Researcher: The target is Cu-Zn superoxide dismutase from Xanthomonadaceae.

Target sequence: MALLALAACSSDGGNKQLSVAGVSSYPASAVVKLEAKSGSQVAGELHVLSEGAGIRLRGQVSGLTANGVHAFHIHEKGDCSAADGTSAGGHFNPTAQPHGRSARGAHHLGDQDNLRANAKGVAAVDALFPGVSLGDGAVSDALGKAVIIHAGEDDYHSQPTGNAGGRIACGVIGRR

Starting minibinder sequence: QIIEIKDNQSNKSYKELKKKYPGAKVLFDPLEQALYVEYKGKVIIQMNVDSKEATDKDLDKVIKKFEKKIQ

Predicted starting complex, target first:
């Protein structure tokens, strides 16, 4: 669902904003509220915006292992009901690719570089997912899918999932 | 634990795969619910399945995707 454009304009510059019929000029947006899984204390909120031919997730994750490295993926099912995160299914992979590293050869659309937590167990997230869309109903559409954070790190090459270990957080990519 | 699917002689798609591409392997990870085809040492196609067991329909689908990709 497209966000409503804010119509408030200041016209002091004399510029008129041209509208394109049937097309919003504002990026689609969503939010991910992470739930702790597998007995972890992981928490966080990520904001999701369309950006070019992809989406960008931005925010913070807390409750991670101090100085830890954790795999971070989009998964195909927006279902965080299982206590161990397994209800989210496998990696978001509508292109049927092997596992890999985002922006480096073949990879799942849901693949992403690891998060790196600081000494307080907090990771800043600022991750572009190229080729992933938001709210358009395409096969690449991540709206209604899930974000999973793993206990271990993604090695970027082991098939089928980078050997990332158990799931310690899950959050559905949803509209506010 | 990765499982190779070796003996599905009743599945028509699998029989044709082995005839046309005799070195192809169909592999399944039940924990990650991932079904994939390896050929000449490389994973060519991977897809998710809905259960911890790959069905004949899952096999048909992954093999069809493989054949489309390899052409």
């Amino acid at each position: 669902m497209a966000l409503l454009a804010l119509a408030a304009c200041s016209s002091d510059g004399g510029n008129k904003q041209l509208s394109v019929a049937g097309v919003s000029s504002y990026p689609a947006s969503a939010v991910v509220k992470l739930e702790a899984k597998s007995g972890s204390q992981v928490a966080g909120e990520l904001h999701v915006l369309s950006e070019g031919a992809g989406i960008r997730l931005r925010g913070q994750v807390s409750g991670l292992t101090a100085n830890g490295v954790h795999a971070f993926h989009i998964h195909e099912k927006g279902d965080c009901s299982a206590a161990d995160g397994t209800s989210a299914g496998g990696h978001f992979n509508p292109t049927a690719q092997p596992h890999g590293r985002s922006a480096r050869g073949a990879h799942h659309l849901g693949d992403q570089d690891n998060l790196r937590a600081n000494a307080k167990g907090v990771a800043a997230v600022d991750a572009l997912f190229p080729g992933v869309s938001l709210g358009d109903g395409a096969v690449s559409d991540a709206l209604g899918k899930a974000v999973i954070i793993h206990a271990g790190e993604d090695d970027y090459h082991s098939q089928p999932t980078g050997n990332a270990g158990g799931r310690i957080a899950c959050g559905v990519i949803g509209r506010r | 634990q990765i499982i190779e699917i070796k003996d599905n002689q009743s599945n028509k798609s699998y029989k044709e795969l082995k005839k046309k591409y005799p070195g192809a392997k169909v592999l399944f990870d039940p924990l990650e619910q991932a079904l994939y085809v390896e050929y000449k040492g490389k994973v060519i196609i991977q897809m998710n399945v809905d259960s911890k067991e790959a069905t004949d329909k899952d096999l048909d689908k992954v093999i069809k995707k493989f054949e489309k990709k390899i052409q």

Modeller: All structures and binding outcomes here come from prediction rather than measurement.

Researcher: The binder's loop residue D50 forms a salt bridge with target K77 and sits near the like-charged E76. For D50->S, which way does binding change, if at all?

Modeller: Downward: predicted binding deteriorates. No reliable pose emerges, but serine cannot keep the salt bridge, which may cost more than easing the repulsion gains.

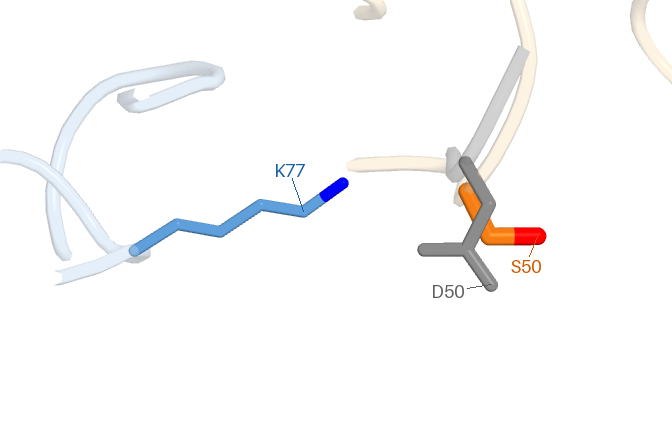
D50->S beside target K77, with the old side chain gray, the new one orange and target residues blue. Dashes in these pictures mark polar contacts in a single prediction; the text follows the consensus of the predictions, so the two can differ.

Researcher: On binder strand 3, I44 grazes target A96 and P98. N48 hydrogen-bonds to target E76 and the H91 backbone, and rests against E76 and G90. Does I44->K/N48->S weaken the interaction?

Modeller: Yes, it is predicted to, and the binder's placement becomes uncertain. Serine may be too short to reach asparagine's partners, though either mutation could be responsible.

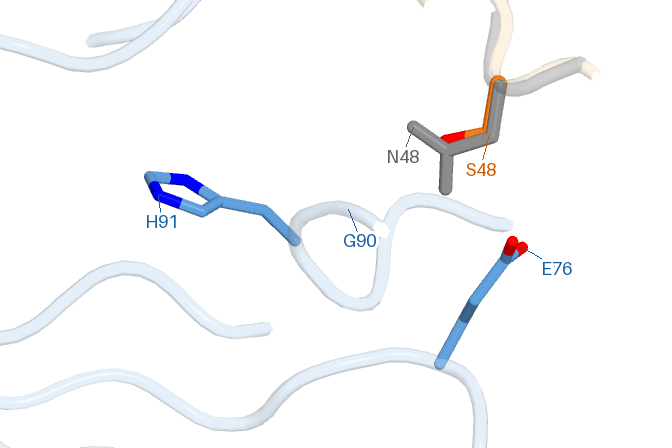
N48->S overlaid on the earlier pose, with target E76, G90 and H91.

Researcher: The binder's I2, in a loop, brushes target P160, while D29 on strand 1 packs against it. In what direction, if any, would I2->T/D29->P move binding?

Modeller: Downward in the prediction, with no dependable pose. Proline lacks a backbone amide hydrogen and may distort the strand, but its effect is not isolated.

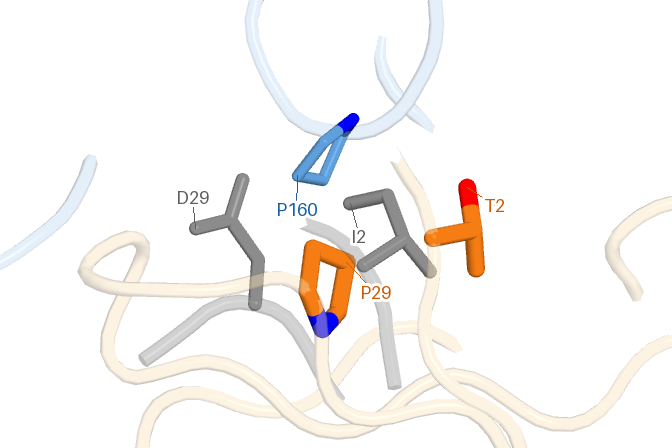
I2->T/D29->P overlaid on the earlier pose, with target P160.

Researcher: On binder strand 3, V43 lies against target P98 and Q159, and I45 against target A96. Would V43->A/I45->H bind more weakly than the running best, or more strongly?

Modeller: More weakly, the prediction suggests. The new contacts are unresolved. Shrinking one nonpolar side chain and making the other more polar plausibly loosens the packing against these target loops.

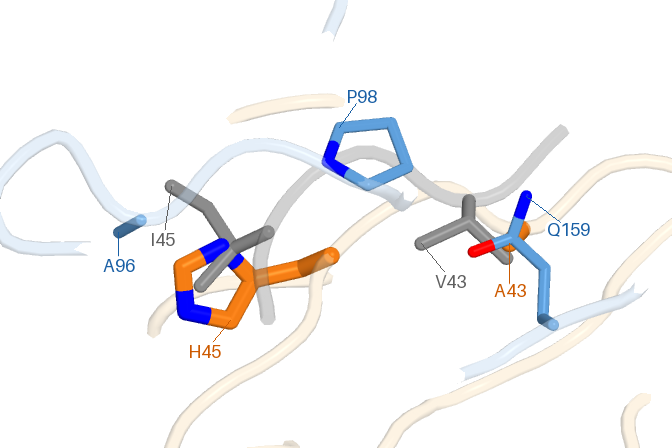
V43->A/I45->H with target A96, P98 and Q159.

Researcher: Assume N48->K replaces the binder amide that bonds to target E76 and H91. Is binding predicted to drop?

Modeller: Yes, it is predicted to drop, leaving no trustworthy pose. Lysine might seem a good partner for E76, but it probably cannot reproduce the compact amide's hydrogen-bond geometry.

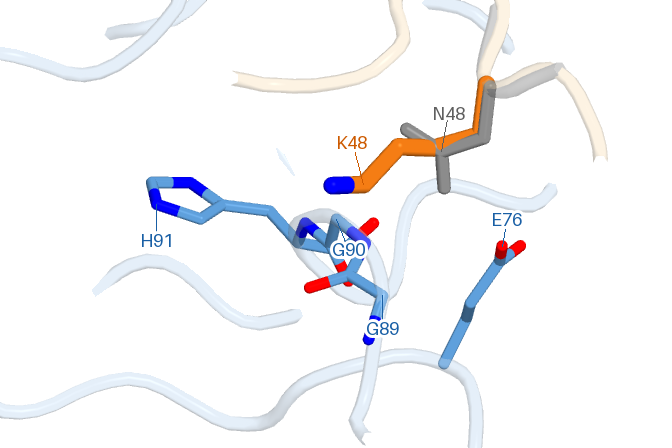
N48->K overlaid on the earlier pose, with target E76, G89, G90 and H91.

Researcher: Binder Q46, on strand 3, hydrogen-bonds through its backbone to target N93 and A96. Its side chain bonds to target H108 and the P160 backbone, and packs against P160. What change, if any, follows Q46->Y?

Modeller: Predicted binding deteriorates, and no clear binding mode remains. A rigid aromatic ring probably fits poorly where glutamine links separate target loops.

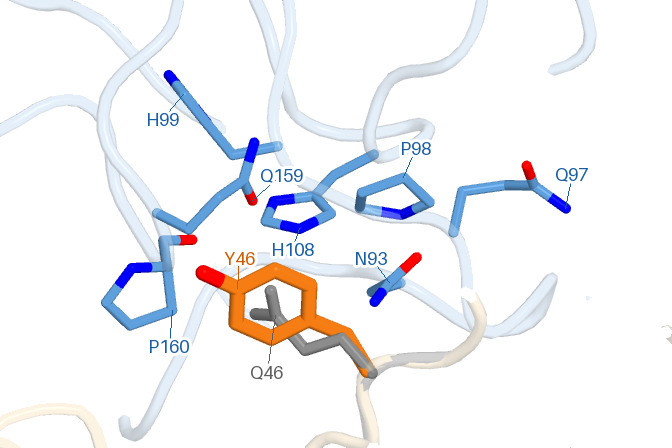
Q46->Y overlaid on the earlier pose, with target residues including N93, H108 and P160.

Researcher: Does I45->A/D50->A weaken the interaction? It trims the binder side chains that meet target A96 and K77, respectively.

Modeller: Yes, the modelled interaction weakens, so the start remains the running best. Without a credible pose, lost packing and lost charge pairing are both possible causes.

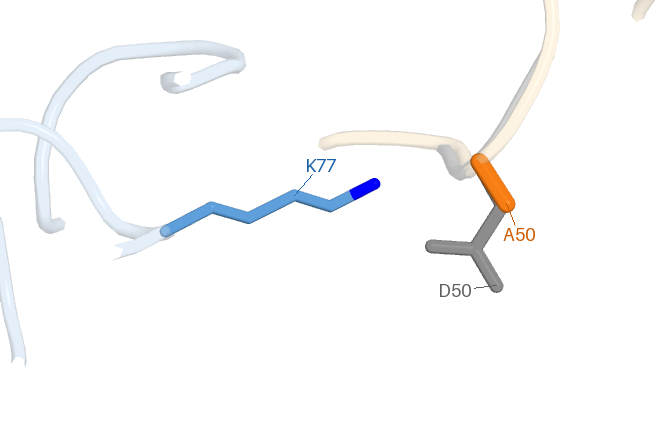
D50->A overlaid on the earlier pose, with target K77.

Researcher: K69, on binder helix 2, hydrogen-bonds to target Q97. Which way, if any, would K69->R move binding?

Modeller: Upward, by a large predicted margin, making this the running best. R69 hydrogen-bonds to the backbone of target T95 and A96, and binder Y36 gains packing against target Q159. Arginine keeps the positive charge, and its broad guanidinium group probably spans neighboring carbonyls better than lysine's amine can.

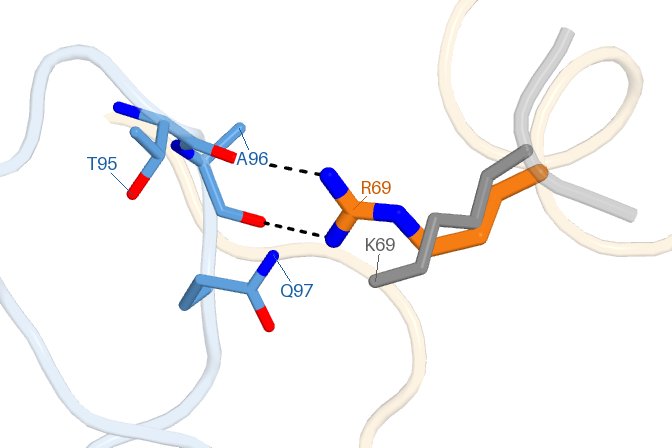
K69->R with target T95, A96 and Q97.

Researcher: With R69 carried forward, N48->Q/D50->Y alters the binder's amide at target E76 and H91 and its salt bridge to target K77. Would this mutant bind more weakly or more strongly?

Modeller: Much more weakly, by prediction, with no settled pose. Glutamine's extra length may misplace the amide, or tyrosine may be too bulky for the loop. This pair cannot separate the two.

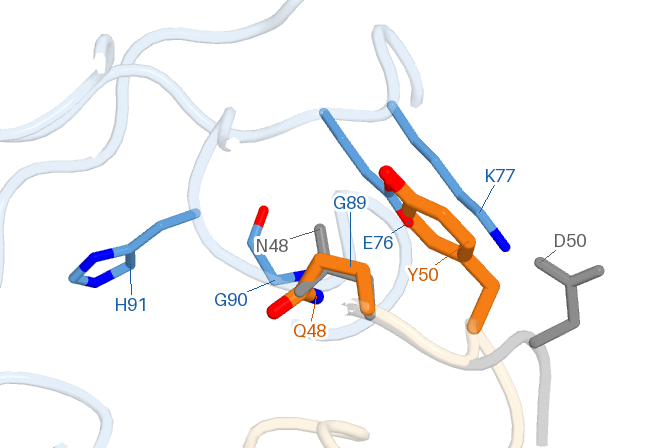
N48->Q/D50->Y overlaid on the earlier pose, with target E76, K77, G89, G90 and H91.

Researcher: Y36 on binder strand 2 packs against target Q159 and P160, while K65 on helix 2 only skims target A96. Given Y36->M/K65->I, is binding predicted to drop?

Modeller: No, it is predicted to rise, and both mutations join the running best. M36 keeps only the P160 contact, I65 packs against A96, and binder E32 gains contact with P160. Binder N48 loses its packing on target G90, and binder D50 loses both the K77 salt bridge and its proximity to E76. Isoleucine may suit alanine's methyl group better than lysine does, but neither mutation earns the credit alone.

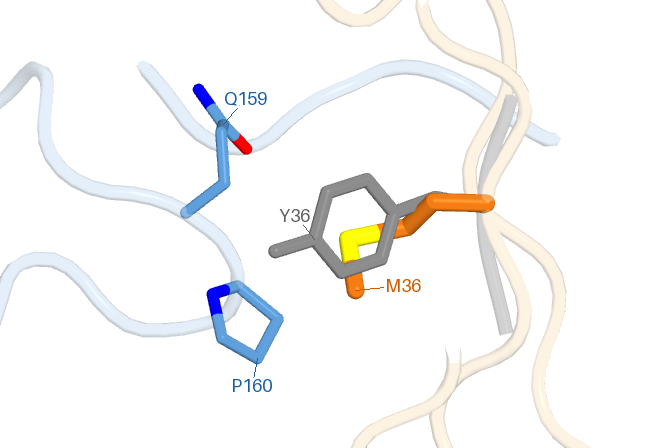
Y36->M with target Q159 and P160.

Researcher: The binder's loop residue E32 now rests on target P160 and T161 and forms a salt bridge with R167. For E32->D, what is the direction of any change?

Modeller: Downward: computed binding deteriorates. D32 keeps the salt bridge and the T161 contact but loses P160. Since the charge is unchanged, glutamate's extra reach is the likely advantage.

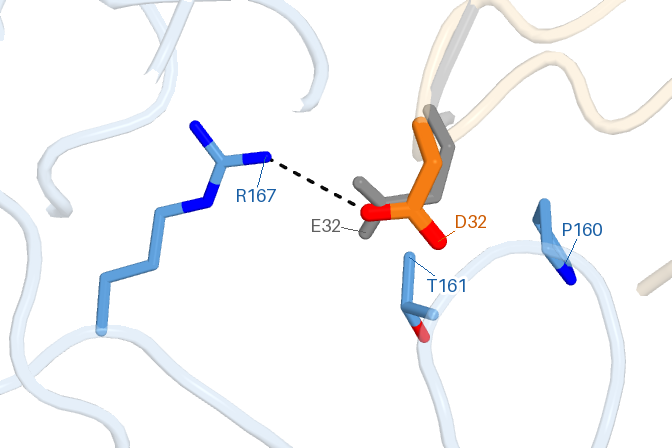
E32->D with target P160, T161 and R167.

Researcher: Binder N48 still hydrogen-bonds to target E76 and the H91 backbone. Does N48->A weaken the interaction?

Modeller: Yes, the predicted loss is large, and the binder cannot be placed reliably. Alanine's side chain makes no hydrogen bonds, which suggests that the amide is an important anchor.

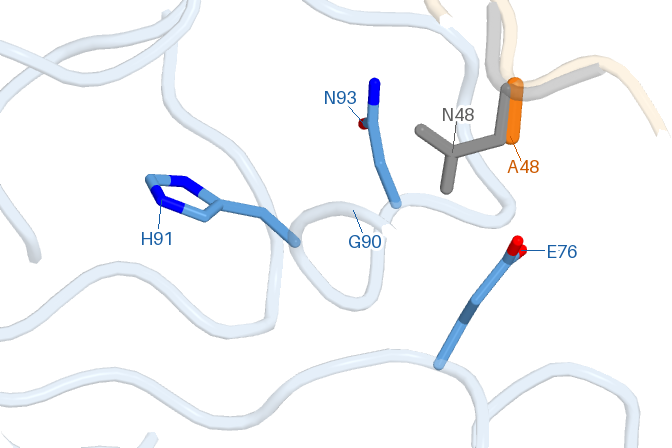
N48->A overlaid on the earlier pose, with target E76, G90, H91 and N93.

Researcher: A34 on binder strand 2 sits against target P160, and binder I45 now only grazes target A96. Where, if anywhere, would A34->S/I45->V move binding?

Modeller: Upward in the prediction, so this becomes the running best. S34 and V45 touch the target much as their predecessors do. Binder Q46 gains a side-chain hydrogen bond to target N93 but loses its bond to the P160 backbone, and binder D29 and M36 come away from P160. A small repositioning may help, though the contacts do not clearly explain the gain or assign it to either mutation.

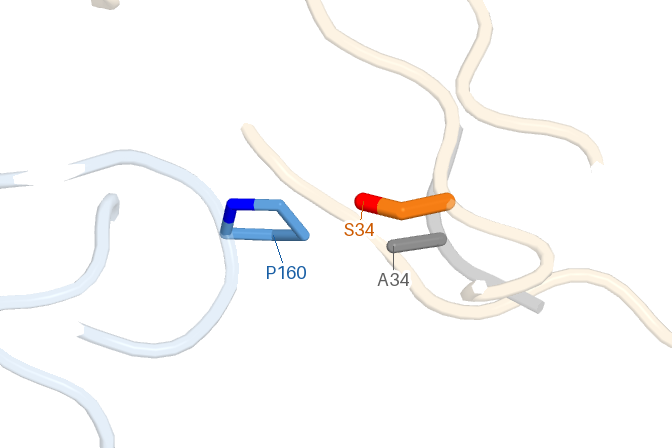
A34->S with target P160.

Researcher: Binder V45 has only that light touch on target A96, while N48 engages target E76, G90 and H91. Would V45->Q/N48->Y bind more weakly than the running best, or more strongly?

Modeller: It is expected to bind far more weakly, and no convincing pose appears. Tyrosine probably cannot fit where asparagine meets the target backbone, although Q45 may contribute.

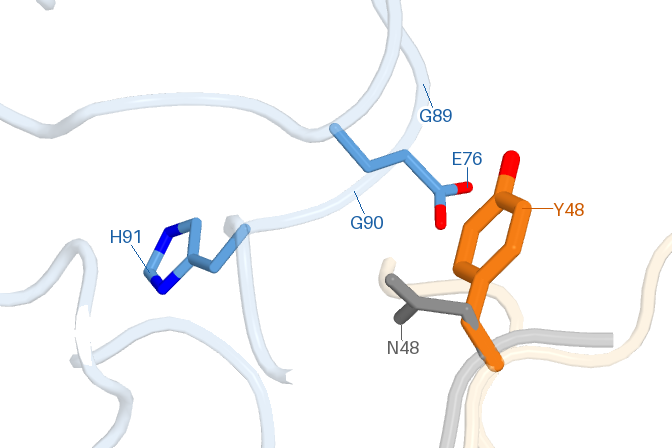
N48->Y overlaid on the earlier pose, with target E76, G89, G90 and H91.

Researcher: In the running best, binder E32 lies against target P160 and T161, now without the R167 salt bridge. Suppose E32->W is introduced. Is binding predicted to drop?

Modeller: Yes, it is predicted to drop sharply, with the new contacts uncertain. Tryptophan may crowd the site, and it removes a negative charge near R167. Taken with the aspartate result, this suggests that side-chain size matters here.

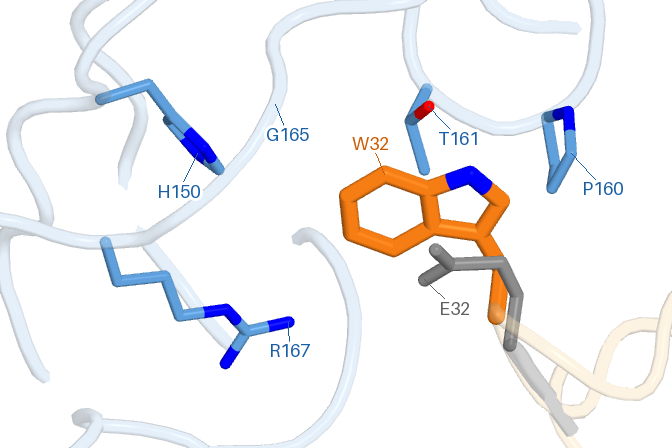
E32->W overlaid on the earlier pose, with target H150, P160, T161, G165 and R167.

Researcher: Which design is best overall?

Modeller: The mutant carrying A34->S/Y36->M/I45->V/K65->I/K69->R. Its predicted binding is far better than the start's, and its interface is modelled with confidence.

Its sequence: QIIEIKDNQSNKSYKELKKKYPGAKVLFDPLEQSLMVEYKGKVIVQMNVDSKEATDKDLDKVIKIFEKRIQ

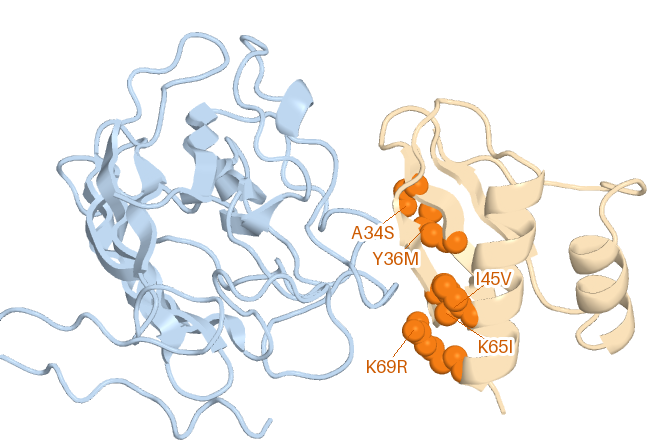
The whole final complex, with the target pale blue, the binder pale orange and side chains that differ from the start as orange spheres.

Researcher: What does this target want from a binder?

Modeller: The site is made of loops, and the predictions favor well-placed hydrogen bonds, including to their backbone. On the binder, that means glutamine at 46 for target N93, A96 and H108, asparagine at 48 for target E76 and H91, and arginine at 69 for the backbone of target T95 and A96.

Around these, they favor modest packing: binder V43 against target P98 and Q159, binder E32 against target P160 and T161, a small residue at 34 against P160, and isoleucine at 65 against A96. Support for binder S34, M36, V43, V45 and I65 comes only from paired mutations.

The predictions disfavor replacing binder N48, shortening E32, and putting tryptophan at 32 or tyrosine at 46. Proline in strand 1 is also suspect. They favor keeping binder D50 as well, although its salt bridge is absent from the best design.